Side-chain changes in a minibinder against a PWI domain protein

The target is a PWI domain-containing protein from Rodentolepis nana, and the sequence used may be just one domain of it.

Target sequence: MLTGSIITLTPKARQELEKWCVNKLSAFQTGNVDIPTLISVLCDMEEDQDVLECIESSFGKSQRVSNFSKAFVEKRANLMGATA

The site is mostly helical. Target Thr37, Leu38, Ser40, Val41 and Met45 offer a largely uncharged surface, next to Cys54, Ser57, Ser58 and the acidic Asp44, Asp50 and Glu53. The first three residues of the chain and the loop from Asn32 to Asp34 complete it.

Starting binder, 74 residues: MSEEEKERKIERITERVMEFFEEELRNFPGMEDVFRFLARRIARRIVNEDPEISVETAVRAAVRVLRRFLRRLQ

Predicted complex (target, then binder):
């Protein structure tokens, strides 16, 4: 079975991803957005396109949002690969 | 059904779901746009899987799904 490496972050990798998100999003002008709740939502997103759309709903469409979305997907993939 | 008609249906379902959770959303200030995104995503999935679903039935289904998400945030 090849599914064991596809689907999960370890608890440590999830914590690392969440910490990374706090740092990256704190540089945004977030206004009233509840950042911890947003991060929980993003980490539950299975699809890369859903990540982008979720960020756009919070901050609008911009290059900054697109860059964050791409960086998030890459960070998550690296954390999954590092556990191999 | 045209893409325009489908998108209008999805938006009707989304707004009805947001109205349903209006009071609970006050527990999450600043999150309305995120929760609308979630509601729209759920509505789009429901309509794509059953384009003939009634708005009322789709709203009930979407409310059940979104309620589970909101419970996890507590």
């Amino acid at each position: 079975m090849l599914t064991g490496s596809i689907i999960t972050l370890t608890p440590k990798a999830r914590q690392e991803l969440e910490k990374w998100c706090v740092n990256k999003l704190s540089a945004f002008q977030t206004g009233n957005v509840d950042i911890p709740t947003l991060i929980s939502v993003l980490c539950d997103m299975e699809e890369d396109q859903d990540v982008l759309e979720c960020i756009e709903s919070s901050f609008g469409k911009s290059q900054r949002v697109s860059n964050f979305s791409k960086a998030f997907v890459e960070k998550r993939a690296n954390l999954m690969g590092a556990t191999a | 059904m045209s893409e325009e008609e489908k998108e209008r249906k999805i938006e009707r379902i989304t707004e009805r779901v947001m109205e349903f959770f209006e009071e609970e959303l006050r527990n999450f200030p600043g999150m309305e746009d995120v929760f609308r995104f979630l509601a729209r995503r759920i509505a789009r999935r429901i309509v794509n899987e059953d384009p003939e679903i009634s708005v009322e039935t789709a709203v009930r289904a979407a409310v059940r799904v979104l309620r589970r998400f909101l419970r996890r945030l507590q």

The binder initially meets the target mainly through its second helix, with one contact from Leu73 on the third. Each step is made on the best design so far, called the working design, and compared with it. All structures and binding changes here are predictions of a computational model, not observations.

Step 1. The binder takes three changes: phenylalanine 37 to tryptophan, arginine 41 to lysine and glutamate 52 to threonine. Phe37 lies against target Met45, Asp50, Glu53 and Cys54, its helix 2 neighbour Arg41 forms a salt bridge with target Asp50, and Glu52, in a loop, has no lasting contact. Under these changes, the predicted interface becomes much stronger, and all three are kept. Trp37 retains the old contacts, reaches target Ser57 and hydrogen-bonds to Glu53. Lys41 preserves the salt bridge, Thr52 stays clear, and binder Pro29 gains a backbone hydrogen bond to target Asp34. The larger ring with its NH donor is a plausible cause, though no change is tested alone.

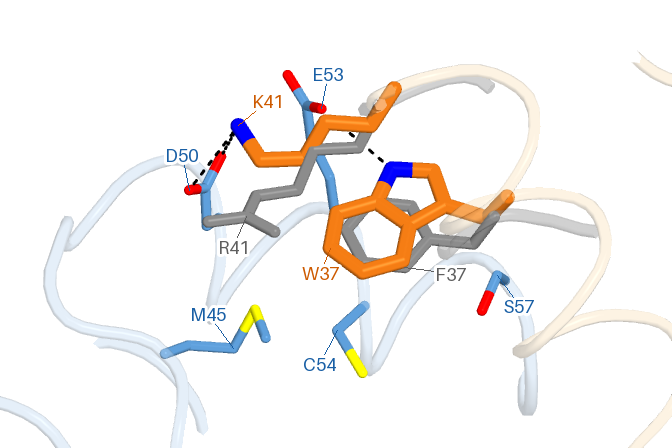
Phenylalanine 37 to tryptophan and arginine 41 to lysine beside target Met45, Asp50, Glu53, Cys54 and Ser57, with old side chains gray, new ones orange and target residues blue. Dashes in these pictures mark polar contacts in a single prediction; some don't hold up in repeat predictions, and the text doesn't count them.

Step 2. The change is glutamate 56 to arginine, at a helix 3 position with no regular target contact. For this variant, predicted binding persists about unchanged, and the working design stands. Arg56 also stays off the target, which probably explains why reversing the charge matters so little.

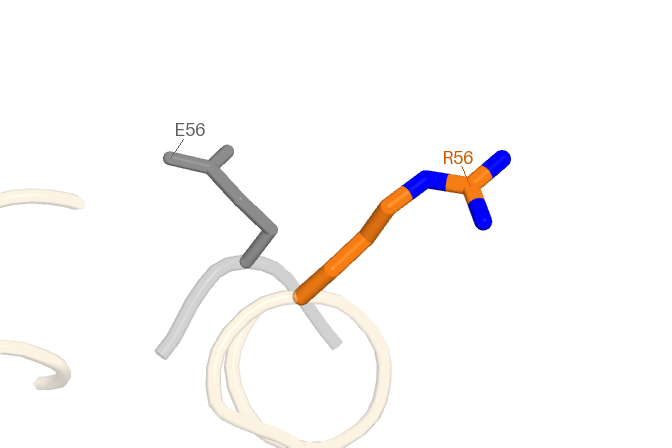
Glutamate 56 to arginine, with no target residue near enough to draw.

Step 3. Near the start of helix 2, where the binder only grazes target Ser57, the change is aspartate 33 to proline. Once it is introduced, the design becomes a tighter binder in the model, and Pro33 is carried forward. Proline grazes Ser57 too, and binder Met31 loses its contact with target Asp34, so contacts do not explain the gain. Proline may steady the helix's first turn, or it may help to remove a negative charge near an acidic surface.

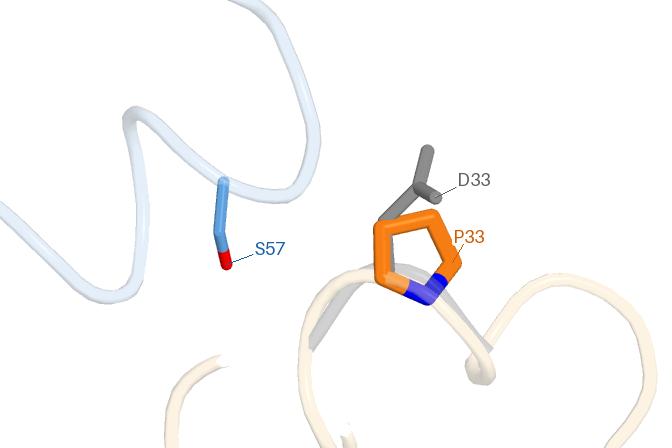
Aspartate 33 to proline, with target Ser57.

Step 4. The change is phenylalanine 35 to isoleucine, in helix 2, where the ring lightly brushes target Thr37 and Val41. The variant is predicted to lose a great deal of affinity and is dropped. Ile35 makes no consistent contact, although binder Arg45 gains a hydrogen bond to the backbone of target Leu2. The loss seems too large for such light contacts, so the ring may also support the binder's own packing.

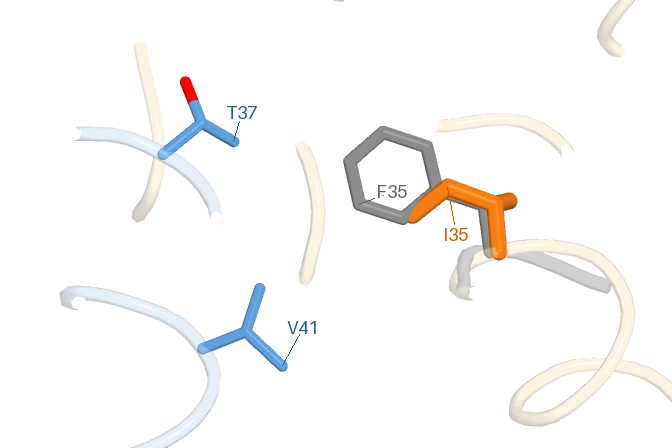
Phenylalanine 35 to isoleucine, with target Thr37 and Val41.

Step 5. Helix 3 takes valine 65 to glutamate, at a position in marginal contact with target Leu2. Carrying it, the binder is essentially unchanged in computed binding, and Val65 stays. Glu65 no longer touches the target, suggesting that the old contact contributes little.

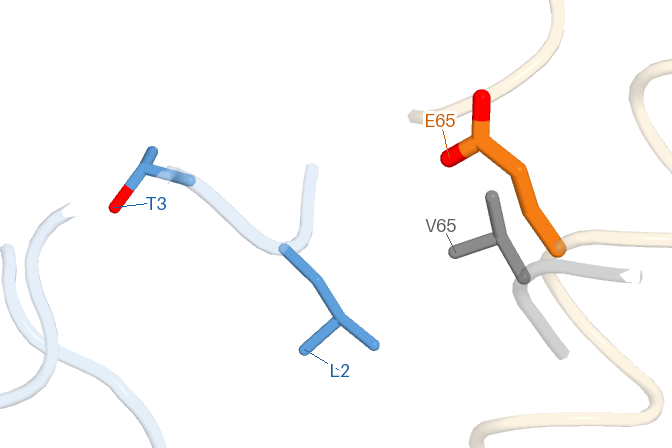
Valine 65 to glutamate, with target Leu2 and Thr3.

Step 6. The change is proline 29 to arginine, in the loop before helix 2, whose backbone hydrogen-bonds here to that of target Asp34. Under this change, the modelled interface becomes neither stronger nor weaker, and Pro29 remains. Arg29 makes the same bond, while binder Leu73 loses a contact with target Ser40. A bond between backbones can plausibly survive a new side chain as long as the loop holds its position.

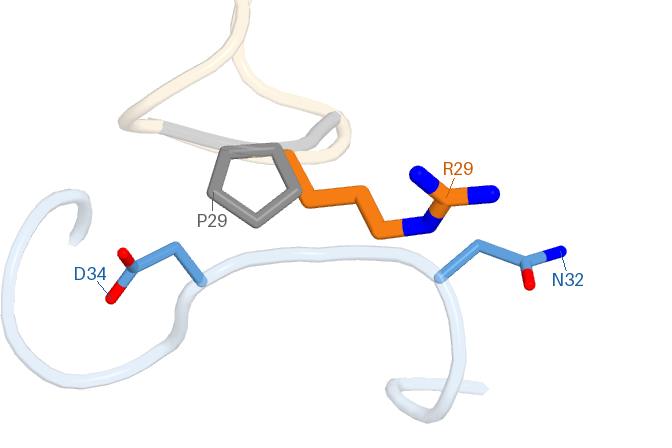
Proline 29 to arginine, with target Asn32 and Asp34.

Step 7. The changes are phenylalanine 28 to lysine, leucine 38 to valine and valine 65 to glutamine. Phe28, in the loop, rests on target Thr37, Leu38 in helix 2 rests on target Leu2, and Val65 just reaches Leu2. For this variant, predicted binding deteriorates sharply, and it is discarded. The model finds no reliable placement for the binder, so new contacts cannot be read. Since position 65 tolerates glutamate, suspicion falls on the lost ring at 28, the shorter side chain at 38, or both.

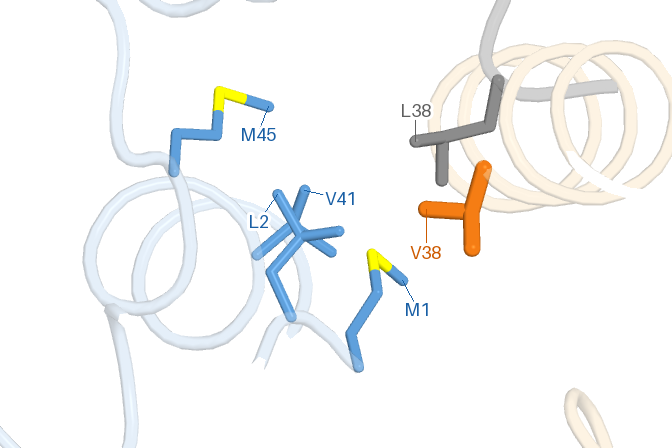
Leucine 38 to valine, with target Met1, Leu2, Val41 and Met45.

Step 8. The changes are glutamate 23 to arginine and leucine 25 to isoleucine in helix 1, with valine 63 to isoleucine in helix 3. None of these residues has a stable target contact. Once the changes are introduced, the design becomes a tighter binder by prediction, and all three are kept. The new residues also stay off the target, while binder Leu38 loses contact with target Leu2, and binder Leu73 with Ser40. The contacts do not account for the gain, which might reflect internal packing or a more positive overall charge.

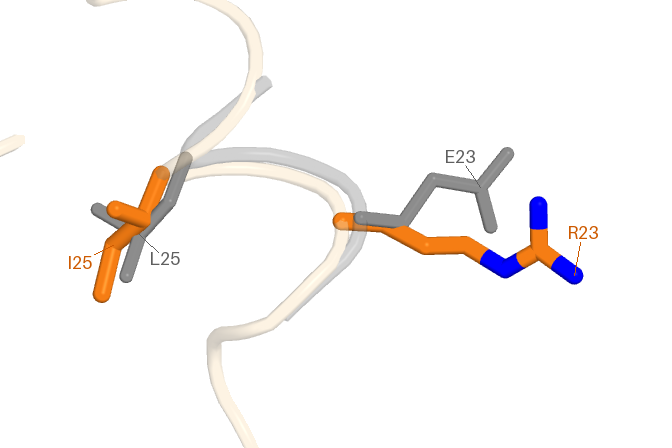
Glutamate 23 to arginine and leucine 25 to isoleucine, with no target residue within drawing range.

Step 9. The changes are phenylalanine 28 to methionine, phenylalanine 69 to tyrosine and leucine 73 to arginine. Phe28 touches target Thr37, while on helix 3 Phe69 touches target Val41 and Asp44, and Leu73 touches Val41. The variant is expected to lose affinity and is not kept. Met28 meets target Asp34 and Thr37, Tyr69 shifts to Asp44 and Met45, and Arg73 hydrogen-bonds to Thr37. Both helix 3 residues thus leave Val41. Binder Phe35 now lies against it and Thr37, and Pro29 reaches target Asn32, but these additions may not make up for the lost nonpolar cover.

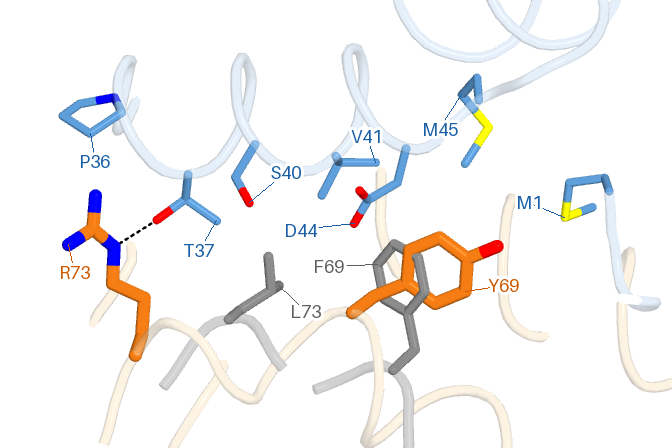
Phenylalanine 69 to tyrosine and leucine 73 to arginine, with target Met1, Pro36, Thr37, Ser40, Val41, Asp44 and Met45.

Step 10. The change is proline 29 to lysine. Pro29 now sits against target Asp34 as well as sharing the backbone hydrogen bond. Carrying lysine, the binder is severely impaired in predicted binding, so proline stays. Lys29 has no sustained contact and binder Phe28 leaves target Thr37, although Met31 regains Asp34. Arginine is tolerated here in step 6, on an earlier working design, so positive charge alone is an unlikely cause. The difference seems to be whether the loop stays seated.

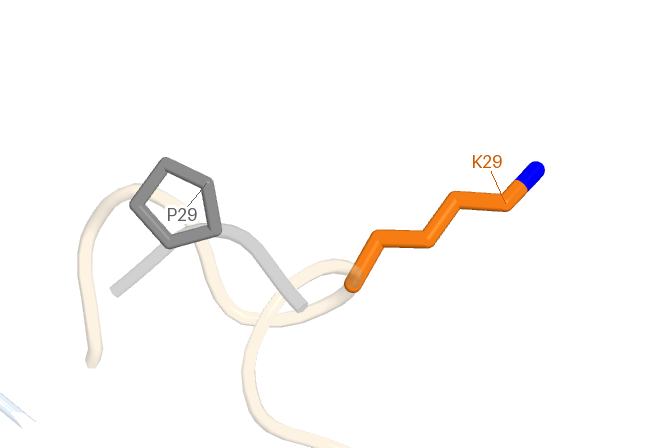
Proline 29 to lysine, with the old binder laid onto the new pose and no target residue close enough to draw.

Step 11. The change is leucine 73 to tyrosine, near the end of helix 3, where leucine contacts target Val41. Under this change, the computed interface becomes stronger, and Tyr73 joins the working design. It spreads over target Thr37, Ser40, Val41 and Asp44 and hydrogen-bonds to Asp44. Binder Phe69 gives up Asp44, and Lys41 gains target Leu2. Tyrosine probably suits this spot because its ring covers the helix face while its hydroxyl reaches the adjoining carboxylate.

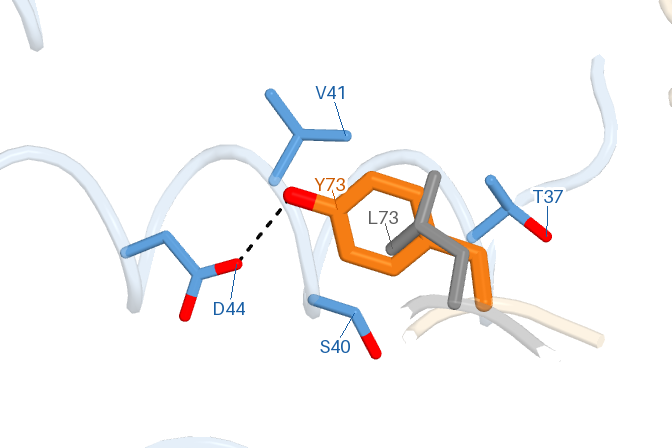
Leucine 73 to tyrosine, with target Thr37, Ser40, Val41 and Asp44.

Step 12. The changes are methionine 31 to glutamate, phenylalanine 69 to tryptophan and arginine 72 to methionine. Met31, in helix 2, lies on target Thr37 and Leu38. In helix 3, Phe69 lies on target Met1 and Leu2, and Arg72 forms a salt bridge with Asp44. For this variant, modelled binding deteriorates greatly, and it is set aside. No trustworthy bound arrangement emerges. An acid against a nonpolar patch near target Asp34, a bulkier ring and a lost salt bridge could each contribute.

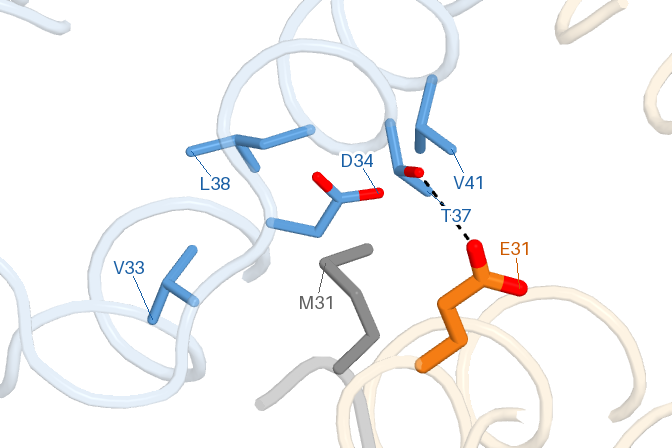
Methionine 31 to glutamate, with target Val33, Asp34, Thr37, Leu38 and Val41.

Step 13. Helix 2 takes arginine 45 to lysine, where arginine leans on target Leu2. Once lysine is introduced, the design is predicted to be neither a tighter nor a weaker binder, and Arg45 remains. Lys45 leans on target Met1 instead. Either long side chain can apparently supply a nonpolar stem to this end of the target.

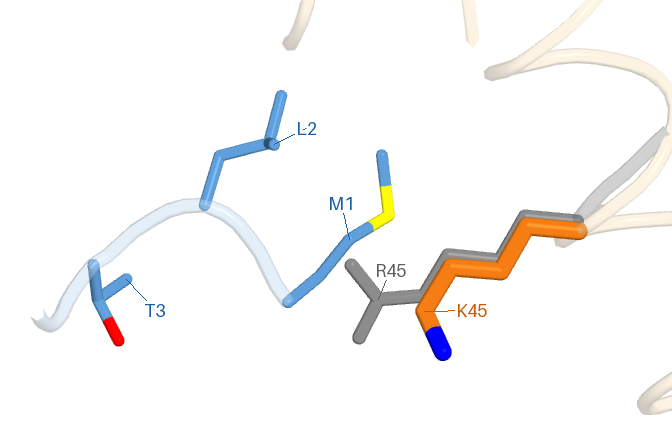
Arginine 45 to lysine, with target Met1, Leu2 and Thr3.

Step 14. The change is asparagine 27 to glutamate, at the end of helix 1, which skims target Asp34. The variant is expected to keep about the affinity of the working design and is not adopted. Glu27 makes no regular contact, and binder Lys41 comes off target Leu2. Neither lost contact appears important.

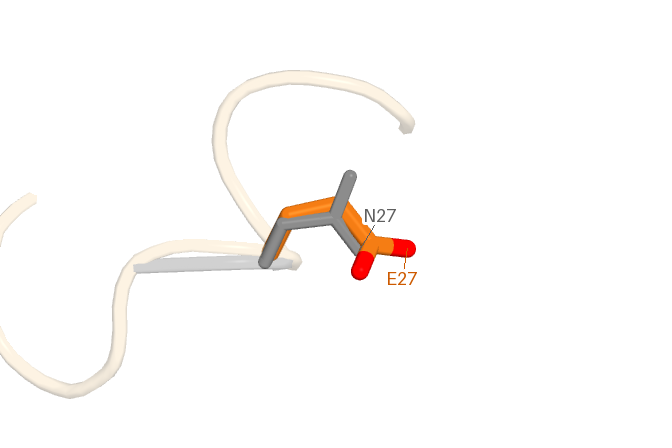
Asparagine 27 to glutamate, with no target residue near enough to show.

Step 15. The changes are proline 33 to asparagine, leucine 38 to isoleucine and tyrosine 73 to phenylalanine. Pro33 grazes target Ser57, Leu38 is back on target Leu2, and Tyr73 spans Thr37, Ser40, Val41 and Asp44, hydrogen-bonding to the last. Carrying these changes, the binder is heavily impaired in computed binding, and none is kept. Asn33 still grazes Ser57, Ile38 only brushes Leu2 and Val41, and Phe73, lacking the hydroxyl, loses Asp44. Binder Trp37 also leaves target Ser57, and Lys41 loses its packing against Leu2 and Asp50. The likely cost is spread over several positions and cannot be assigned to one.

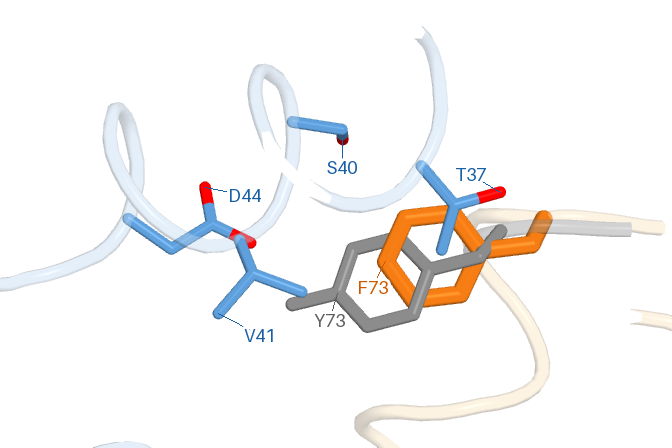
Tyrosine 73 to phenylalanine, with target Thr37, Ser40, Val41 and Asp44.

Step 16. The changes are phenylalanine 28 to tyrosine, arginine 68 to lysine and tyrosine 73 to methionine. Phe28 rests on target Thr37, Arg68 in helix 3 just reaches target Met1, and Tyr73 covers the patch from Thr37 to Asp44. Under these changes, the predicted interface becomes far weaker, and the working design stands. Tyr28 keeps Thr37 and Lys68 loses its faint contact. Met73 holds only Thr37 and Ser40, though binder Phe69 picks up Asp44. Losing Val41 and the hydrogen bond at position 73 is the most visible explanation, but that change is not isolated.

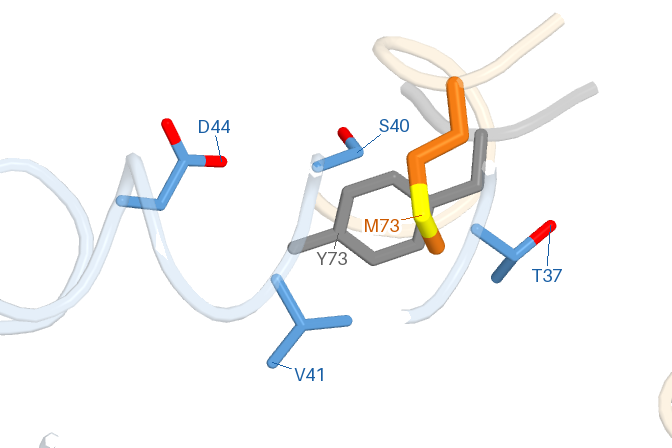
Tyrosine 73 to methionine, with target Thr37, Ser40, Val41 and Asp44.

Step 17. The changes are tryptophan 37 to asparagine, arginine 45 to tryptophan and tyrosine 73 to phenylalanine. Trp37 covers target Met45, Asp50, Glu53, Cys54 and Ser57, Arg45 touches Leu2, and Tyr73 lies across Thr37, Ser40, Val41 and Asp44. For this variant, predicted binding deteriorates steeply, and it is dropped. Asn37 only skims Glu53, Cys54 and Ser57, Trp45 brushes target Thr3, and Phe73 again loses Asp44. The hydrogen bonds from positions 37 and 73 both disappear. New contacts, including a salt bridge from binder Lys41 to target Glu53, seemingly cannot replace them and the broad tryptophan surface.

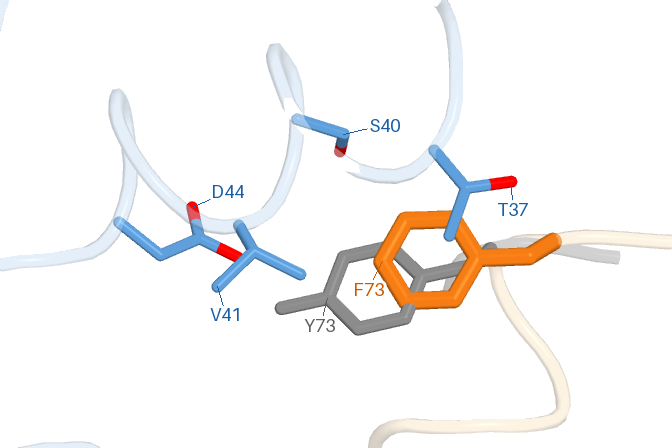
Tyrosine 73 to phenylalanine in this triple variant, with target Thr37, Ser40, Val41 and Asp44.

Step 18. The change is arginine 26 to alanine, at a helix 1 position without a lasting target contact. Once it is introduced, the design is neither a tighter nor a weaker binder in the model, and Arg26 stays. Ala26 likewise stays off the target, and binder Lys41 slips off target Leu2. This charge seems dispensable.

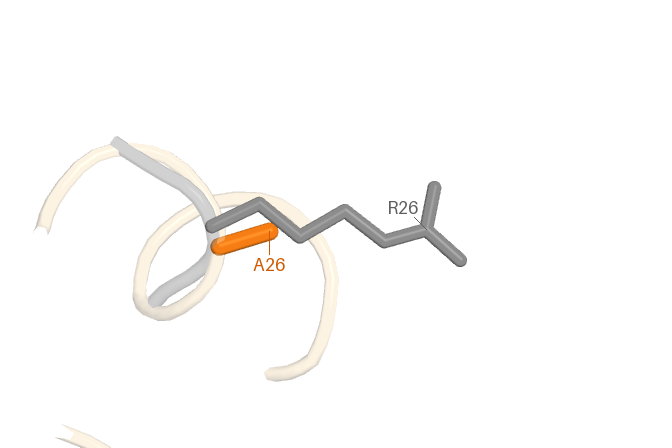
Arginine 26 to alanine, with no target residue close enough to draw.

The best design overall comes from step 11 and carries Arg23, Ile25, Pro33, Trp37, Lys41, Thr52, Ile63 and Tyr73 from steps 1, 3, 8 and 11. It is predicted to bind far better than the start, with a confidently modelled interface.

Final binder: MSEEEKERKIERITERVMEFFEREIRNFPGMEPVFRWLARKIARRIVNEDPTISVETAVRAAIRVLRRFLRRYQ

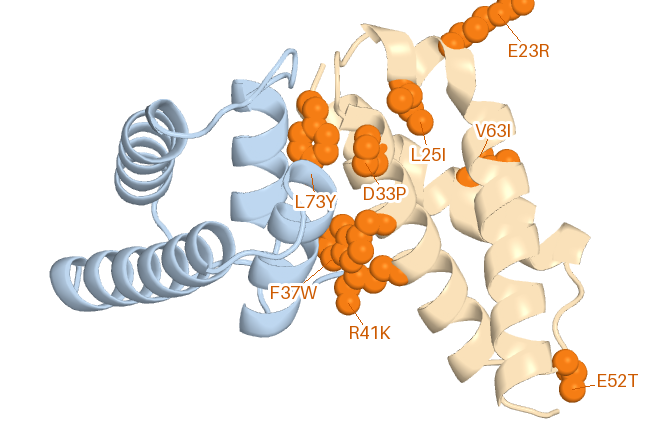
The whole final complex, with the target pale blue, the binder pale orange and side chains that differ from the start as orange spheres.

For this target, the predictions favor two large aromatic side chains that also donate hydrogen bonds to acidic residues. Binder Trp37 covers the patch around target Met45 and Cys54 and bonds to Glu53, while Tyr73 covers Thr37, Ser40 and Val41 and bonds to Asp44. Only the tyrosine's benefit is shown by a single change. Positive side chains accompany them, with binder Lys41 paired to target Asp50 and Arg72 to Asp44.

Nonpolar packing fills out the modelled interface. Binder Phe28 and Met31 lie on target Thr37, Met31 also on target Leu38, and Val34 on Ser58. Binder Leu38, Ile42, Phe69 and the stem of Arg45, for which lysine also serves, gather around the target's first two residues. The predictions also favor proline at 33, phenylalanine at 35 and a loop that keeps the backbone of position 29 on target Asp34.

They disfavor isoleucine at 35 and lysine at 29, along with combinations that shrink Trp37, replace Tyr73, put a branch next to the backbone at 38, or place charges at 28 or 31. Single changes at the peripheral binder positions 26, 27, 56 and 65 make little predicted difference, although the gains in steps 3 and 8 suggest that residues with little or no target contact can still matter.